# Fitting a helical minibinder to a ribosomal subunit interface protein

A surface that sets exposed nonpolar groups beside a cluster of positive charges poses a double problem, because a partner must displace water from the former without leaving the latter stranded. Such a site occurs on the ribosomal subunit interface protein of Leucothrix, where a strand and its adjoining loop lie beside an arginine-rich helix.

Target sequence: MQTTIHSNDFTLTDALENFIKQQVSQSMAKCSDKIESLKIRLKDVNDPKQVKECSVEVRLAHQAPIVVSKRSDNAYASIREAVSRASRTTLRRVKKRRVKKAGLQL

Starting 74-residue minibinder: NKLNGLSDAELSYFYNRMFDAAEKFGKLALAAGVSKSAVENSIEDMEDRVDDYLMQGKVDEAESYLSYLEALLN

At each step, a script made substitutions in the parent, the best design up to that point. All structures and binding effects described here were computed, and none was measured experimentally.

## 1. Met55Asp

Met55, on the binder's second helix, rested against target Arg93. Judged against the parent, Met55Asp conferred greatly diminished predicted binding. No reliable complex emerged, so contacts could not explain why aspartate fared poorly in this background. Methionine was retained.

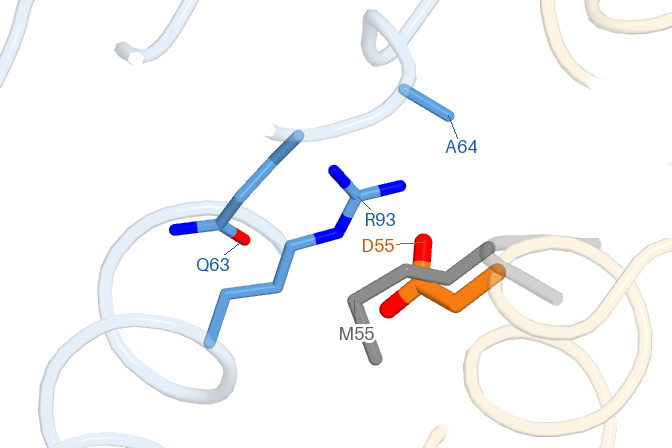
Met55Asp overlaid on the parent's pose near target Gln63, Ala64 and Arg93, with the old side chain gray, the new one orange and target residues blue. The close-ups each come from a single predicted structure, whose polar contacts are dashed; the text follows the consensus of the predictions, so the two can differ.

## 2. Asp8Glu and Leu11Phe

On the binder's first helix, Asp8 touched target Val67 near the like charge of Glu57, while Leu11 covered target Pro65 and Val67. The variant was predicted to bind far less tightly than the parent and was discarded. Its placement was uncertain. Persisting repulsion or an oversized ring could have been responsible.

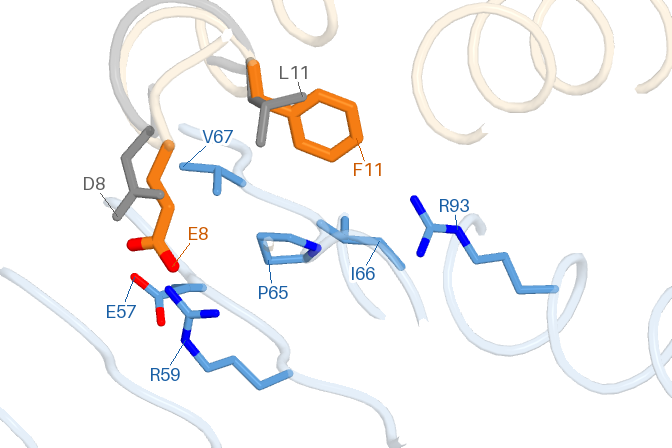
Asp8Glu and Leu11Phe overlaid on the parent's pose near target Glu57, Pro65 and Val67.

## 3. Asp8Ile and Asp48Ser

Binder Asp8 still lay on target Val67 near Glu57, and Asp48, on the second helix, touched target Arg92 and formed a salt bridge with Lys96. In the variant, the modelled interaction was strengthened, and both substitutions were carried forward.

Ile8 kept the Val67 contact without the charge conflict, Ser48 hydrogen-bonded to Lys96, and binder Glu44 gained a salt bridge to Arg92. Relieved repulsion and rearranged polar contacts were both plausible contributors.

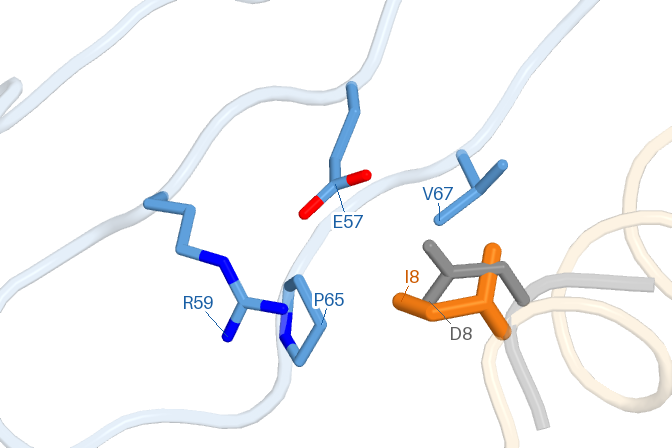
Asp8Ile beside target Glu57, Arg59, Pro65 and Val67.

## 4. Ile8Leu

The binder's new Ile8 lay against target Val67. Relative to the parent, Ile8Leu conferred essentially no change in predicted binding. Leucine instead met target Glu57 and Pro65, while binder Leu3 reached Ala64 and Pro65. Either aliphatic isomer apparently suited the position, and isoleucine stayed.

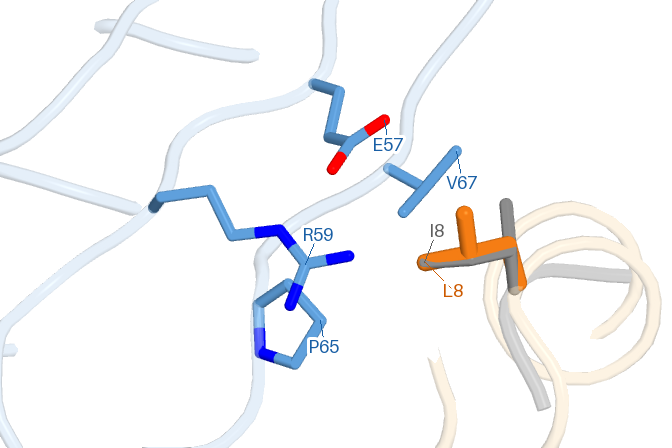
Ile8Leu beside target Glu57, Pro65 and Val67.

## 5. Tyr15Thr

Tyr15, on the binder's first helix, spanned target Ile66, Val67, Val68 and Thr89 and hydrogen-bonded to Arg93. The Tyr15Thr complex was predicted to be far weaker than the parent's. Threonine only grazed the valines, and binder Ile8 and Leu11 lost contact with Val67. The short side chain probably could not bridge strand and helix, and tyrosine was kept.

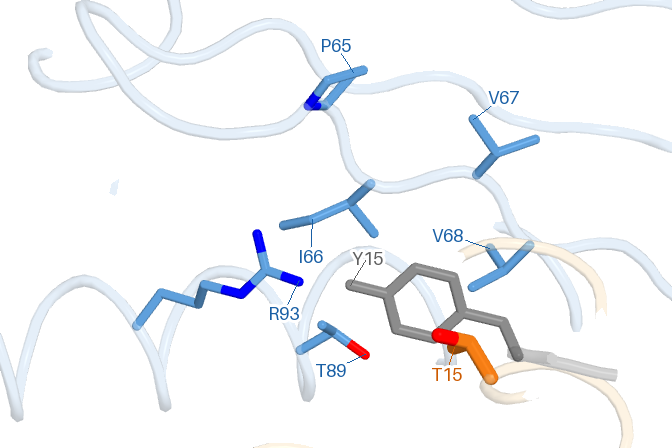
Tyr15Thr among target Ile66, Val67, Val68, Thr89 and Arg93.

## 6. Leu54Met

Leu54, on the binder's second helix, made only glancing contact with target Ala64. In the Leu54Met variant, the computed interaction was strengthened, and this design became the parent.

Methionine was equally peripheral, but binder Leu3 now met target His62 and Gln63, and binder Asp51 met target Thr89. A small change in seating may have helped, since the methionine's own contacts did not explain the gain.

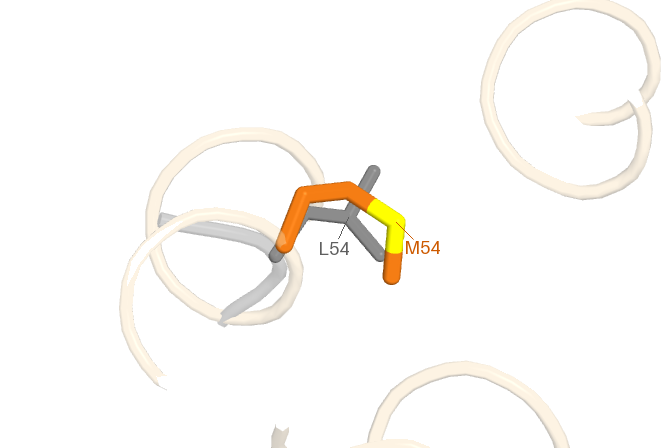
Leu54Met, with no target residue near enough to be drawn.

## 7. Met55Asp

Binder Met55, now next to Met54, still leaned on target Arg93. Judged against this parent, Met55Asp conferred improved predicted binding and was adopted. Aspartate kept that contact, formed salt bridges with target Arg93 and Arg97, and hydrogen-bonded to the backbone of Ala64.

The same substitution had been strongly disfavored in step 1. The intervening changes at positions 8, 48 and 54 presumably let the carboxylate exploit these partners, although which change mattered was not established.

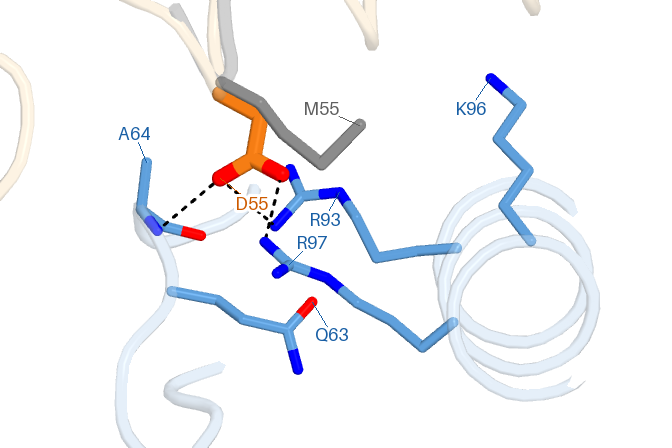
Met55Asp beside target Ala64, Arg93 and Arg97.

## 8. Asp51Ile

Asp51, on the binder's second helix, touched target Thr89 and paired with Arg93. The Asp51Ile variant was expected to bind far less tightly than the parent and was rejected. It found no well-defined position on the target. Removing a countercharge from Arg93 was a likely cause, since covering an unpaired guanidinium group is costly.

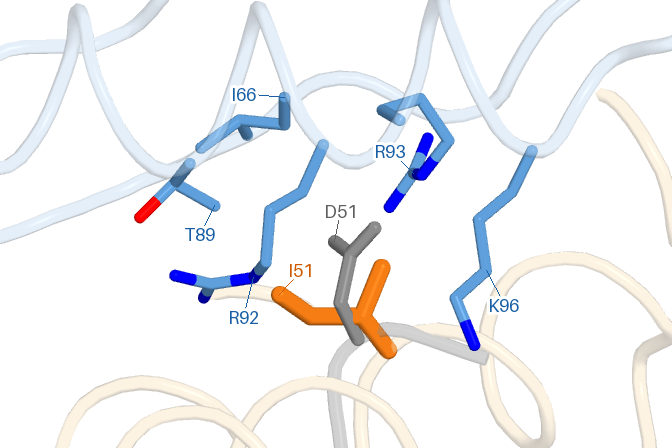
Asp51Ile near target Ile66, Thr89, Arg92 and Arg93.

## 9. Asn4Pro and Ser12Ala

Asn4, in the binder's opening loop, touched target Ala64, and Ser12, on the first helix, touched target Val67. In the variant, the predicted interaction was approximately preserved. Pro4 made no persistent contact, whereas Ala12 still met Val67, suggesting that neither the amide nor the hydroxyl was essential. The parent was unchanged.

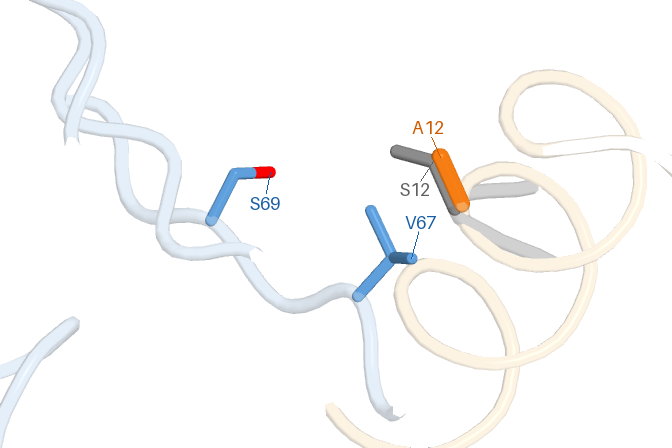
Ser12Ala beside target Val67 and Ser69.

## 10. Phe19Trp and Met54Tyr

Phe19, on the binder's first helix, lay against target Val68 and Arg85, while binder Met54 brushed Ala64. Compared with the parent, the pair conferred greatly diminished predicted binding and was dropped. No dependable binding geometry resulted. Either larger side chain might have disturbed the fit.

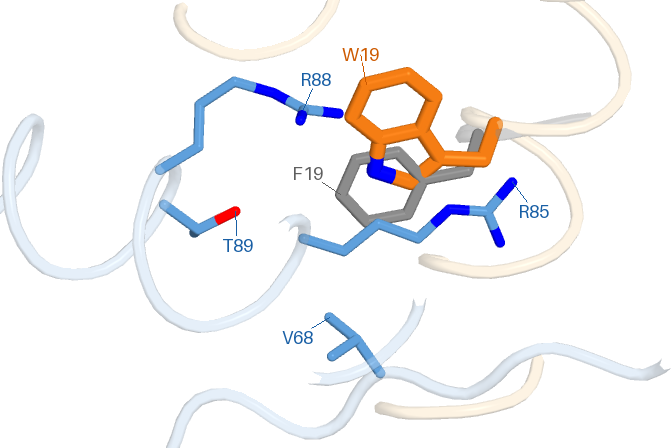
Phe19Trp overlaid on the parent's pose near target Val68, Arg85, Arg88 and Thr89.

## 11. Phe19Met and Met54Trp

The same binder residues were varied, Phe19 against target Val68 and Arg85, and Met54 at the fringe of Ala64. This variant was modelled as binding far less tightly than the parent, which was retained. Its orientation was also unresolved. Loss of the flat phenyl ring could not be distinguished from added bulk at position 54 as the cause.

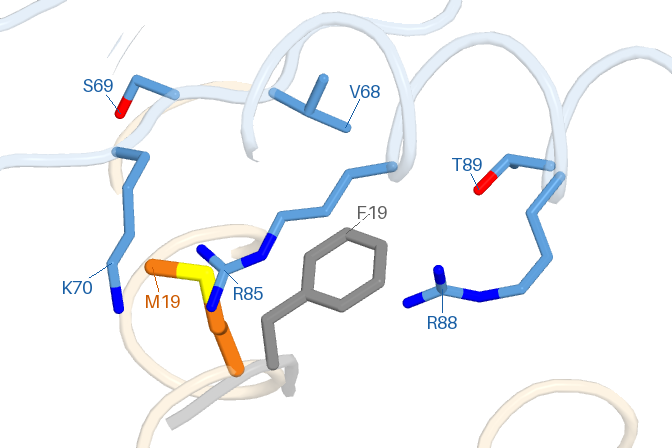
Phe19Met overlaid on the parent's pose near target Val68, Ser69 and Arg85.

## 12. Leu11Glu and Asp51His

Binder Leu11 covered target Pro65 and Val67, and binder Asp51 met Thr89 and Arg93. In the variant, the predicted interaction was greatly weakened, and neither substitution was kept.

The binder sat differently, with Glu11 making no lasting contact and His51 touching target Arg85 and hydrogen-bonding to Ser84. Charging a nonpolar contact while removing an ion pair probably undermined the original arrangement.

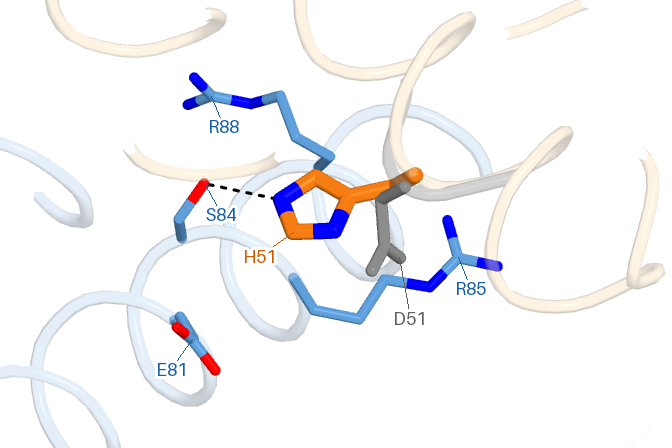
Asp51His near target Glu81, Ser84, Arg85 and Arg88, with the parent overlaid on the new pose.

## 13. Ala71Ser

Ala71, on the binder's third helix, had no stable contact with the target. Judged against the parent, Ala71Ser conferred no appreciable change in computed binding and was not adopted. Serine likewise stayed out of the interface, so its hydroxyl presumably had little to offer.

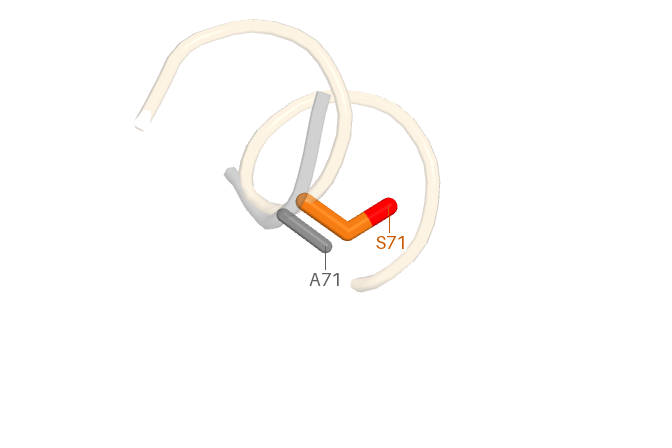
Ala71Ser, with no target residue within drawing range.

## 14. Ile8Asp and Asp55Met

Binder Ile8 now touched target Glu57 and Val67, while binder Asp55 engaged Ala64, Arg93 and Arg97. With both returned to their starting identities, the variant was predicted to bind less tightly than the parent and was set aside.

Asp8 again approached the like-charged Glu57, and Met55 merely rested on Arg93. These changes together apparently outweighed gains elsewhere, including a salt bridge from binder Asp20 to target Arg85.

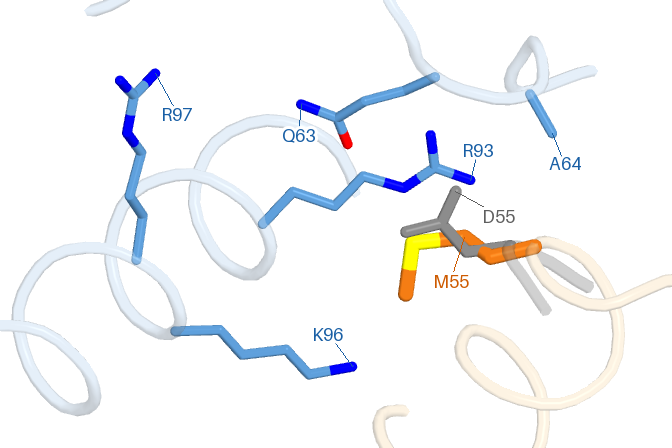
Asp55Met beside target Ala64, Arg93 and Arg97.

## 15. Leu3Tyr and Ser48Tyr

Leu3, in the binder's opening loop, touched target His62 and Gln63, and binder Ser48 hydrogen-bonded to Lys96. In the variant, the modelled interaction was greatly weakened, so the parent stood.

Tyr3 lay along the target loop and hydrogen-bonded to the backbone of Gln63 and Ala64, while Tyr48 pressed against Arg92 and Lys96 without serine's hydrogen bonding. Binder Asn4, Glu23 and Asp51 lost their respective contacts with Ala64, Lys70 and Thr89. Accommodating the rings may have cost more than their new contacts returned.

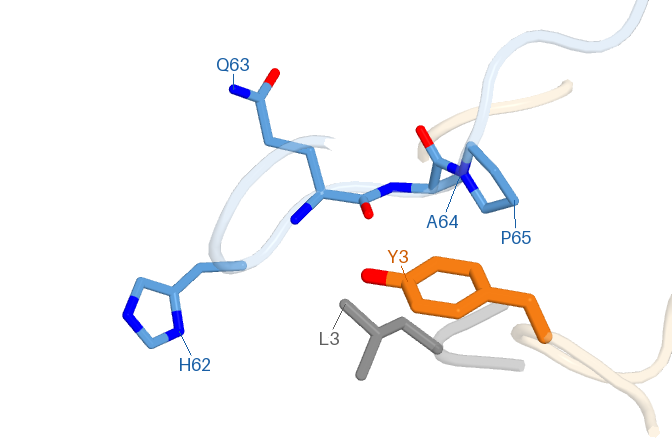
Leu3Tyr near target His62, Gln63, Ala64 and Pro65, with the parent overlaid on the new pose.

## 16. Asp60Lys

Asp60, on the binder's third helix, had no regular partner on the target. The Asp60Lys variant was expected to bind about as tightly as the parent. Lysine found no partner either, suggesting that charge mattered little at this position. Aspartate remained.

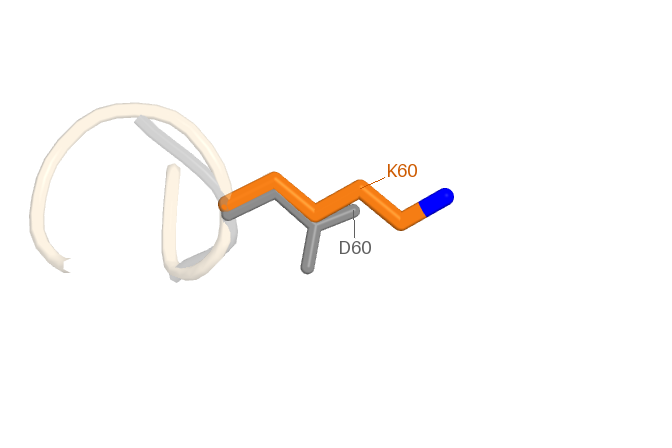
Asp60Lys, with no target residue close enough to appear.

## 17. Phe19Leu

Binder Phe19, against target Val68 and Arg85, was now replaced alone. In the Phe19Leu variant, the predicted interaction was greatly weakened, and phenylalanine was kept.

Leucine still touched both residues and also target Ser69, so the contacts alone did not explain the loss. A flat aromatic face may fit against valine and arginine better than a branched aliphatic group does.

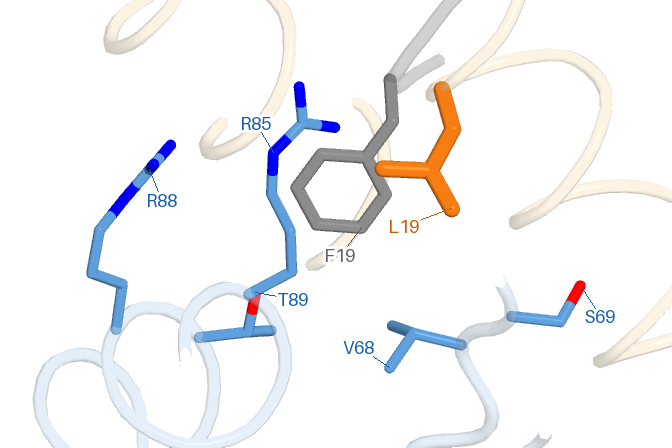
Phe19Leu beside target Val68, Ser69 and Arg85.

## What the target asks of a binder

The best design, reached in step 7, carried Asp8Ile, Asp48Ser, Leu54Met and Met55Asp. It was predicted to bind far better than the start, with a confidently modelled interface.

Final sequence: NKLNGLSIAELSYFYNRMFDAAEKFGKLALAAGVSKSAVENSIEDMESRVDDYMDQGKVDEAESYLSYLEALLN

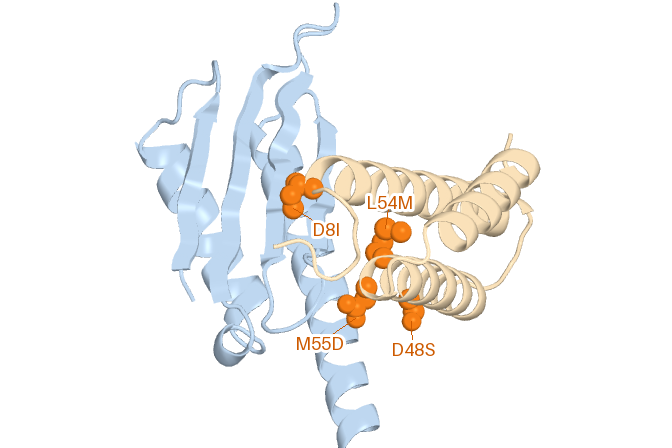
The final complex, with the target pale blue, the binder pale orange and side chains that differ from the start as orange spheres.

Along the target strand, the predictions favored a largely nonpolar first helix: isoleucine or leucine at position 8 near target Glu57, leucine at 11 over Pro65 and Val67, tyrosine at 15 reaching across to Arg93, and phenylalanine at 19 against Val68 and Arg85. Facing the basic helix, they favored carboxylates, notably binder Asp51 and, in a suitable background, Asp55. Binder Ser48 added hydrogen bonding, and Glu23, Glu44, Glu47 and Asp52 formed salt bridges that were never tested by substitution. Methionine was preferred to leucine at the peripheral position 54.

The predictions argued against replacing the rings at 15 and 19 with smaller nonaromatic groups, or removing the charge at 51. Acids at 8 or 11 and larger aromatics at 3, 11, 19, 48 or 54 were also disfavored, though only in paired substitutions. Changes tried on the third helix made little predicted difference.